# Mutating a nanobody against a plasmid stabilization protein

Our target is a plasmid stabilization protein from Pseudomonadota: MKLSYEFNPIAEIELEQAVEYYESLLPGKGQELLDVAEEAIDFICTHPEASECRRGNIRSKVLLPAHRWHYTIHYRIKGEMILILAFAHQKQQPYYWLSRQ

Here is our starting nanobody, numbered sequentially along its chain: EVQLVESGGGLVQPGGSLRLSCAASGRSFSYFAMGWFRQAPGKGRELVASISRNGGSTYYPDSVEGRFTISRDNAKRMVYLQMNSLRAEDTAVYYCAASLIFSSSRSPLYWGQGTQVTVSS

Structure prediction before any mutation:
């Protein structure tokens, strides 16, 4: 059964910034990233416990293919809902999003 | 980022129709899914229609299904809500809203300022 999800507002802004960045490099590339992000979220909502649990109840899903996209989605399972805490570039400081609720 | 301005609200008799418009500005309109929410006096905001970024998918709750139709024109940066067979319980402030990944279970990232719709005889 597929869970519902919610974005932390900062995480959605991070995704927007990433989409705008890639679109500035090549028309259509931002759209491609958004499609890949949606696929990753669909996977998370369908298989919420398949991704590695790193800290307490926080899990991480690397965007695929990993050689093309350098982002990780960090999320928490809260009841029957997914809370997306970060859309993080892999060069960012680890756990910079940890205080997000 | 996107800025949203609604228009088209007003006073209408029960059974009548209104068409709301939402003009969007900003660099990223075509990447956003769009929705219309309403807020009746003393109630929270409720989603009444949403549409995917390319227009291929729409959603309506049962309370408005068959009466309301959302559409978008990405070339004109416009979102519309056609409201037919209006009832007194449709009286509310209507808000245009935007998110990159929009669903009925999520708070939108951007909101307009709202337009009043009043259904009364």
């Amino acid at each position: 059964m597929k869970l519902s999800y919610e974005f932390n507002p900062i995480a959605e802004i991070e995704l927007e910034q990433a989409v705008e960045y890639y679109e500035s490099l090549l028309p259509g590339k931002g759209q491609e990233l958004l499609d890949v992000a949606e696929e990753a979220i669909d996977f998370i909502c369908t298989h919420p416990e398949a991704s590695e649990c790193r800290r307490g109840n926080i899990r991480s899903k690397v965007l695929l293919p990993a050689h093309r996209w350098h982002y990780t989605i960090h999320y928490r399972i809260k009841g029957e809902m997914i809370l997306i805490l970060a859309f993080a570039h892999q060069k960012q400081q680890p756990y910079y999003w940890l205080s997000r609720q | 980022e996107v800025q949203l301005v609604e228009s088209g609200g007003g006073l209408v008799q029960p059974g009548g129709s209104l068409r709301l418009s939402c003009a969007a500005s900003g660099r990223s309109f075509s990447y956003f899914a769009m929705g219309w929410f309403r807020q009746a006096p003393g109630k929270g905001r409720e989603l009444v229609a949403s549409i995917s970024r390319n227009g291929g998918s729409t959603y309506y709750p049962d309370s408005v299904e068959g009466r309301f139709t959302i559409s978008r024109d990405n070339a004109k940066r416009m979102v519309y809500l056609q409201m037919n067979s209006l009832r007194a319980e449709d009286t509310a402030v209507y808000y245009c809203a935007a998110s990159l990944i929009f669903s009925s279970s999520r708070s939108p990232l951007y909101w307009g300022q709202g337009t009043q719709v009043t259904v009364s005889s």

Every structure and verdict here comes from prediction, not from a measurement of binding.

## Tyr31 to Glu

We begin in the nanobody's CDR1, changing Tyr31 to Glu. The parent sequence, our best so far, has no reliable pose, so we cannot say what the tyrosine touches. The mutation is predicted to impair binding. The new design has no reliable pose either, and we keep the tyrosine.

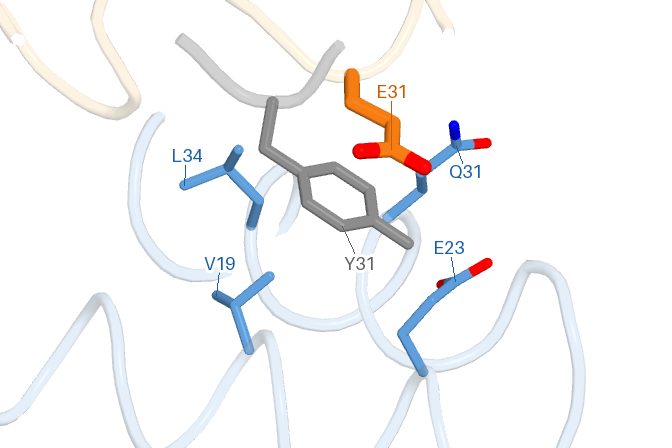
Tyr31 to Glu near target Val19, Glu23, Gln31 and Leu34, with the old side chain gray, the new one orange and target residues blue. The close-ups each come from a single predicted structure, whose polar contacts are dashed; the text counts only contacts that most of the models share.

## Tyr31 to Asn

Now take the same Tyr31 to Asn, which is polar but uncharged. This design ranks worse, again without a dependable pose. Since both replacements fall behind, losing the aromatic ring may matter more than charge.

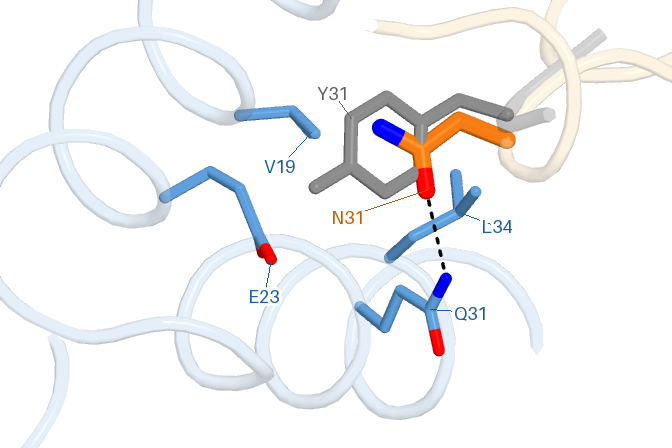
Tyr31 to Asn, with target Val19, Glu23, Gln31 and Leu34.

## Ile101 to Arg

Moving to CDR3, we change Ile101 to Arg, replacing a hydrocarbon whose contacts are unknown with a positive charge. This is predicted to weaken binding. The placement stays uncertain, leaving no contacts to explain why.

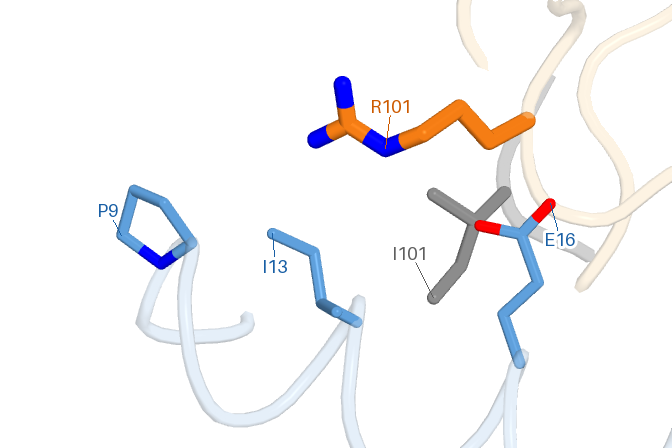
Ile101 to Arg near target Pro9, Ile13 and Glu16, with the old binder overlaid on the new pose.

## Tyr110 to Leu

Further along CDR3, Tyr110, also without known partners, becomes Leu. The design comes out behind in the prediction. Both ring and hydroxyl are gone, and without a trustworthy pose we cannot tell which matters.

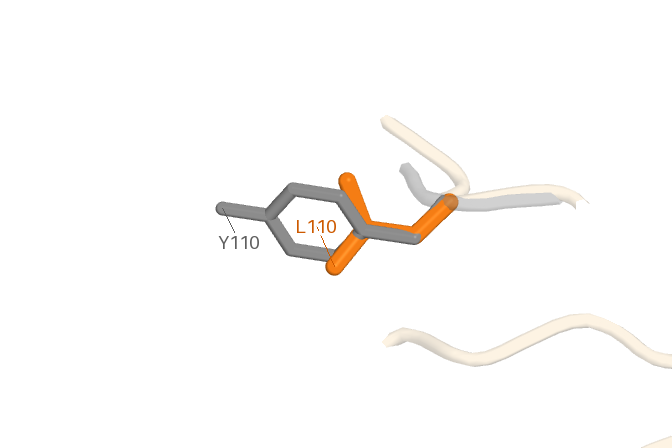
Tyr110 to Leu, with the old binder overlaid on the new pose and no target residue close enough to draw.

## Ser99 to Arg

Next comes Ser99 to Arg in CDR3, where we cannot yet assign the serine any contacts. The mutation is predicted to be tolerated, ranking about level with the parent sequence. Arginine rests against the target's Glu12 and forms a salt bridge with it. Notice that an attractive contact need not bring an overall gain. We keep the serine.

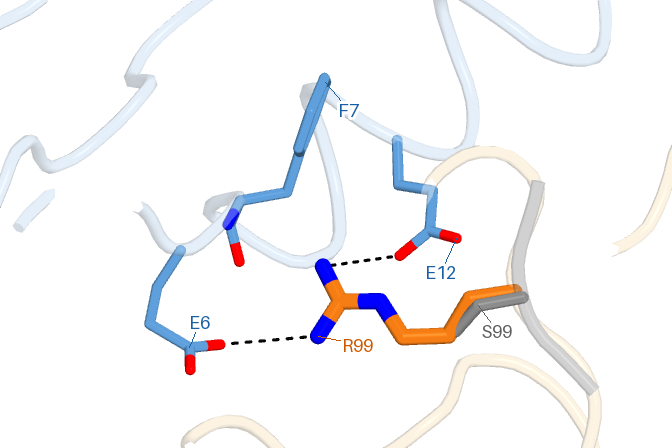
Ser99 to Arg, with target Glu6, Phe7 and Glu12.

## Tyr110 to Met

We return to Tyr110, its partners still unknown, and try flexible Met. Binding is predicted to weaken. No convincing pose emerges, so we learn only that methionine, like leucine, does not stand in for tyrosine.

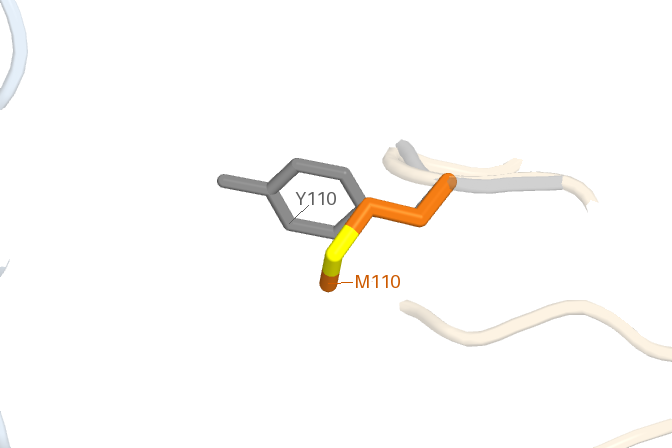
Tyr110 to Met, with the old binder overlaid on the new pose and no target residue within drawing range.

## Arg106 to Ser

Here we shorten CDR3's Arg106 to Ser, again with no established contacts for the old residue. The mutation is predicted to improve binding. We now have a credible pose, in which Ser106 hydrogen-bonds to the backbone of Phe7, on a target strand. A small polar side chain probably lets the loop approach that strand closely. This design becomes the parent sequence.

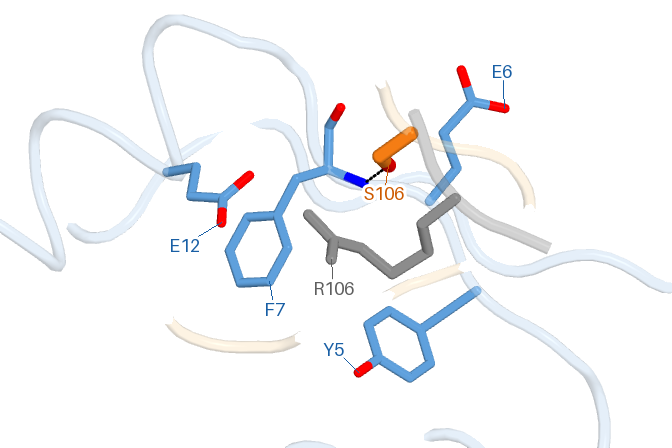
Arg106 to Ser, with target Tyr5, Glu6, Phe7 and Glu12.

## Leu109 to Lys

Leu109 in CDR3 lies against Glu12 on a target helix, and we change it to Lys. You might expect opposite charges to help, yet the design ranks far worse. The pose is no longer reliable. Perhaps leucine's branched, nonpolar shape supplies packing that a flexible, charged chain cannot.

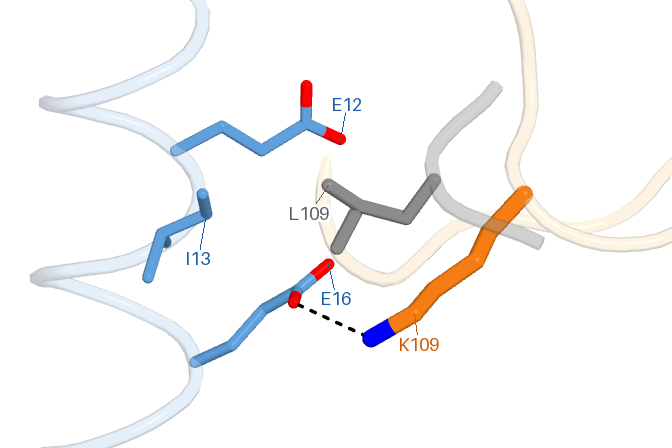
Leu109 to Lys, with target Glu12, Ile13 and Glu16.

## Ser28 to Asp

Back in CDR1, Ser28 just grazes the target's Glu20. Changing it to Asp is predicted to be damaging. The model loses confidence in the pose, and repulsion between neighboring acids is a plausible cause.

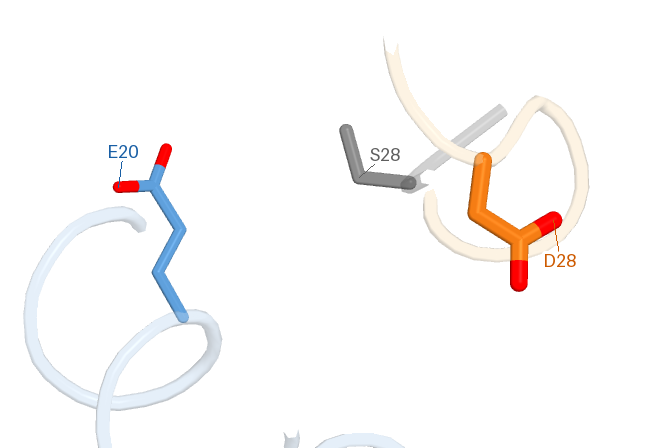
Ser28 to Asp, with target Glu20.

## Tyr110 to Phe

We can now see Tyr110 packing against the target's Glu16 and hydrogen-bonding to it. Tyr110 to Phe removes only the hydroxyl. This design comes out far behind in the prediction, with no dependable pose. The hydrogen bond is probably important, and neither leucine nor methionine offers that hydroxyl either.

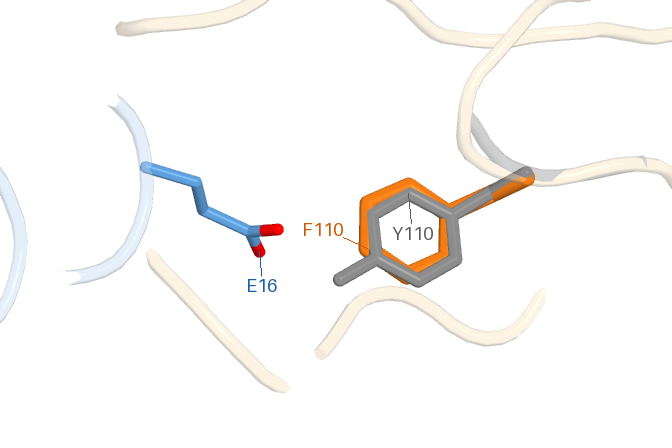
Tyr110 to Phe beside target Glu16, with the variant overlaid on the earlier design's pose.

## Ile101 to Phe

Ile101 sits among the target's Tyr5, Phe7, Leu15, Leu34 and Glu38, and we enlarge it to Phe. The mutation is predicted to strengthen binding. The ring gives up Tyr5, keeps the other partners and reaches Ile41. It seems to fill this largely hydrophobic pocket better, which would also explain why charged arginine suits the position poorly. We carry Phe101 forward in the parent sequence.

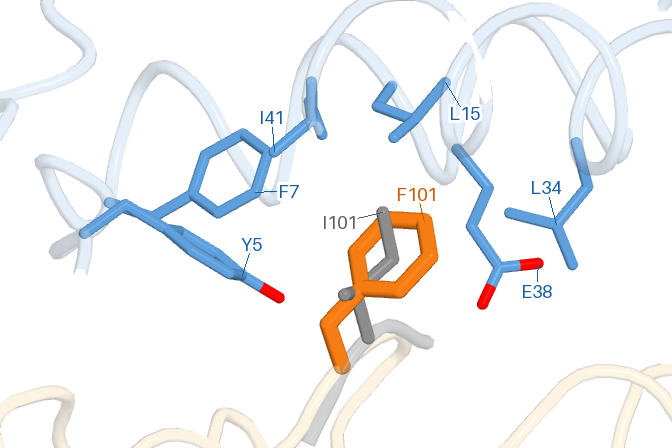
Ile101 to Phe, with target Tyr5, Phe7, Leu15, Leu34, Glu38 and Ile41.

## Arg53 to Tyr

In CDR2, Arg53 lies against the target's Leu34 and forms salt bridges with Asp35 and Glu38. We change it to Tyr, and the design ranks worse. Tyrosine touches the target's Gln31 instead, while the nanobody's Leu100 loses its packing on Glu12. The missing salt bridges are the likely cost, so arginine stays.

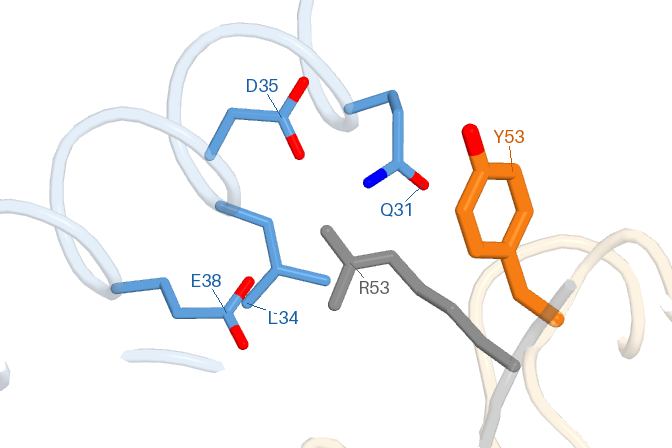
Arg53 to Tyr, with target Gln31, Leu34, Asp35 and Glu38.

## Phe32 to Asp

CDR1's Phe32 packs against the target's Glu16. What happens with Asp in its place? The mutation is predicted to impair binding severely, and no reliable pose remains. We have removed a broad packing surface and put an acid near an acid; either could be responsible.

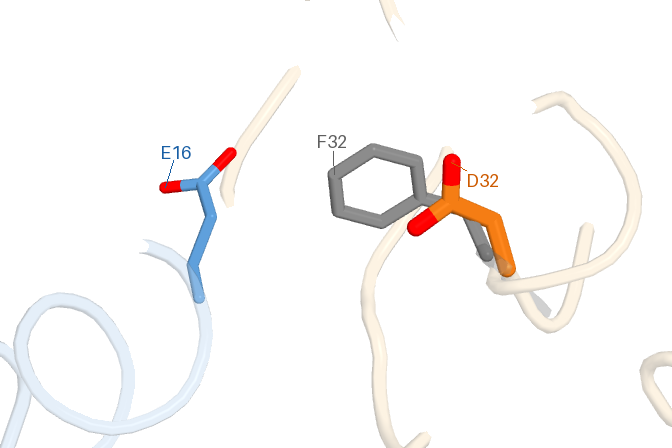
Phe32 to Asp, with target Glu16.

## Ser107 to Pro

Ser107 in CDR3 only brushes the target's Glu12, and we change it to Pro. This is predicted to be advantageous. Proline makes no lasting target contact itself, but look at its neighbors. Ser103 trades a hydrogen bond to the backbone of the target's Tyr5 for one to its side chain. Ser104 now packs on Tyr5, and Ser105 gains a backbone-to-backbone hydrogen bond with it while losing its packing on Glu6. Proline restricts the backbone, so it may hold the loop in a shape that suits the strand. This is our new parent sequence.

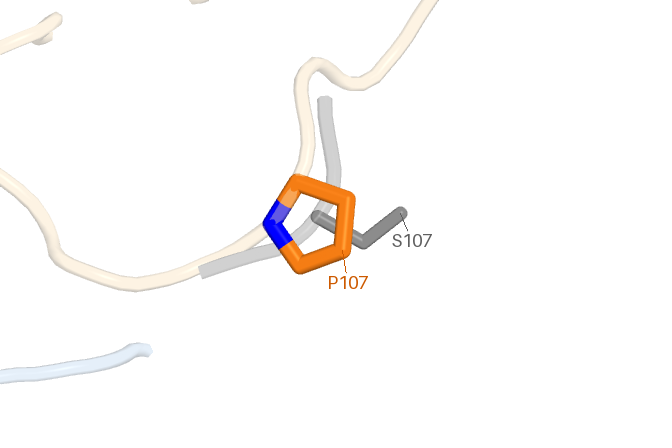
Ser107 to Pro, with no target residue near enough to draw.

## Leu100 to Ala

Leu100 in CDR3 packs against the target's Glu12, Leu15 and Glu16, and its backbone hydrogen-bonds to Glu12. We trim it to Ala. Binding is predicted to weaken sharply, and the pose becomes uncertain. A methyl group probably cannot cover that stretch of helix.

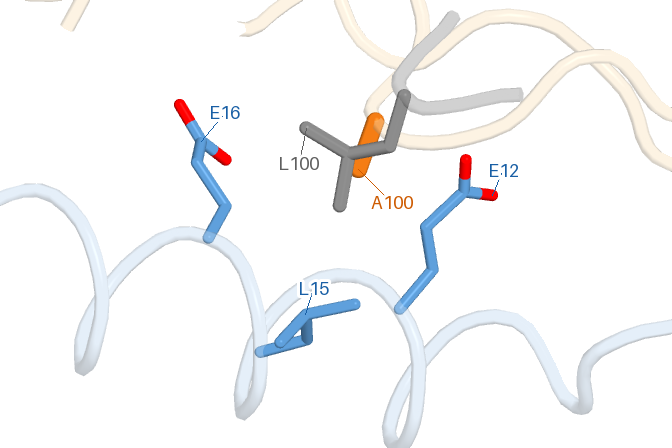
Leu100 to Ala, with target Glu12, Leu15 and Glu16.

## Leu100 to Tyr

Now we go larger, taking Leu100 to Tyr against those same three helix residues. The design ranks far worse and cannot be placed with confidence. Together with alanine, this suggests a site that needs a medium-sized hydrophobic side chain.

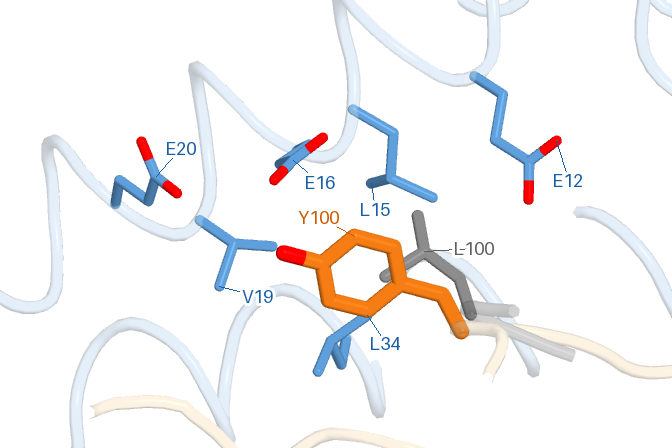
Leu100 to Tyr, with target Glu12, Leu15, Glu16, Val19, Glu20 and Leu34.

## Ser106 to Leu

Ser106 hydrogen-bonds to the backbone of the target's Phe7, and we change it to Leu. This is predicted to be very damaging. Leucine packs on the target's Glu6, Phe7 and Pro9, but the hydrogen bond disappears, and our Ser103 and Ser104 lose contacts with Tyr5. As with arginine, bulk here may keep the loop from settling along the strand.

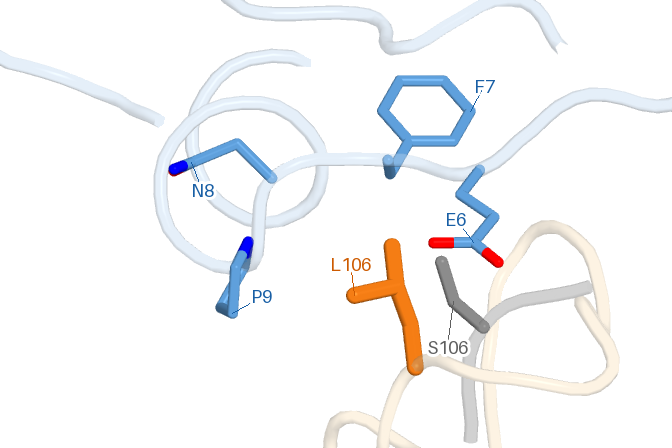
Ser106 to Leu, with target Glu6, Phe7, Asn8 and Pro9.

## Phe101 to Tyr

Phe101 contacts the target's Phe7, Leu15, Leu34, Glu38 and Ile41. Changing it to Tyr adds just a hydroxyl. The design falls far behind in the prediction. Of those partners, only Phe7 remains. Our Ser105 gains a hydrogen bond to Glu6 and Leu109 packs on Glu16, but Ser103 and Ser104 lose contacts with Tyr5. The pocket apparently accommodates a polar tip poorly, so we keep phenylalanine.

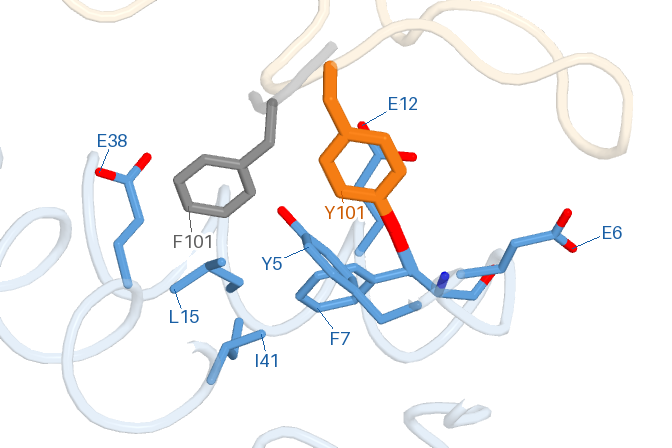
Phe101 to Tyr, with target Tyr5, Glu6, Phe7, Glu12, Leu15, Glu38 and Ile41.

## What this target wants

Our best design combines Arg106 to Ser, Ile101 to Phe and Ser107 to Pro. It ranks far better than the start, although its predicted interface is only moderately confident.

Here is its sequence: EVQLVESGGGLVQPGGSLRLSCAASGRSFSYFAMGWFRQAPGKGRELVASISRNGGSTYYPDSVEGRFTISRDNAKRMVYLQMNSLRAEDTAVYYCAASLFFSSSSPPLYWGQGTQVTVSS

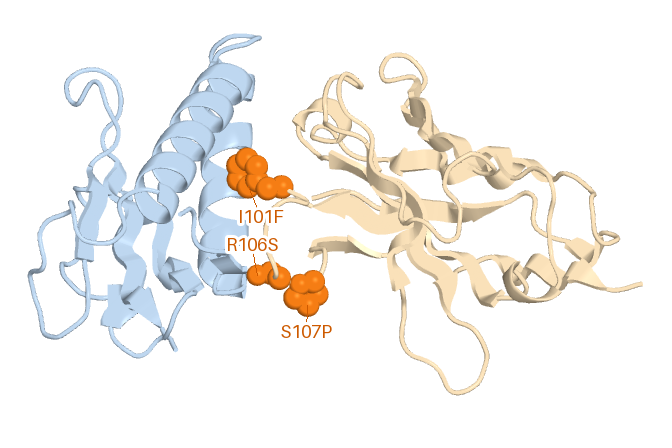
The final complex, with the target pale blue, the nanobody pale orange and the side chains that differ from the start as orange spheres.

The predictions favor an interface carried mainly by CDR3. They favor nonpolar Phe101 in the pocket around the target's Phe7, Leu15, Leu34 and Ile41, and medium-sized Leu100 against the neighboring helix. Along the target's strand, they favor small, polar Ser106 bonding to Phe7, with serines 103 to 105 engaging Tyr5 and Pro107 probably shaping the loop.

The target's acids take specific partners: Arg53 for Asp35 and Glu38, Tyr110's hydroxyl and Phe32's ring for Glu16, and Leu109 for Glu12. Tyr31 packs on the target's Val19 and Glu23 and hydrogen-bonds to the latter.

The predictions discourage acids at the CDR1 positions we tried, bulk at 106, a polar group at 101, and shrinking or enlarging Leu100. Nor do they reward positive charge simply because the surface is acidic: what they favor is a side chain whose size and polarity fit its own site.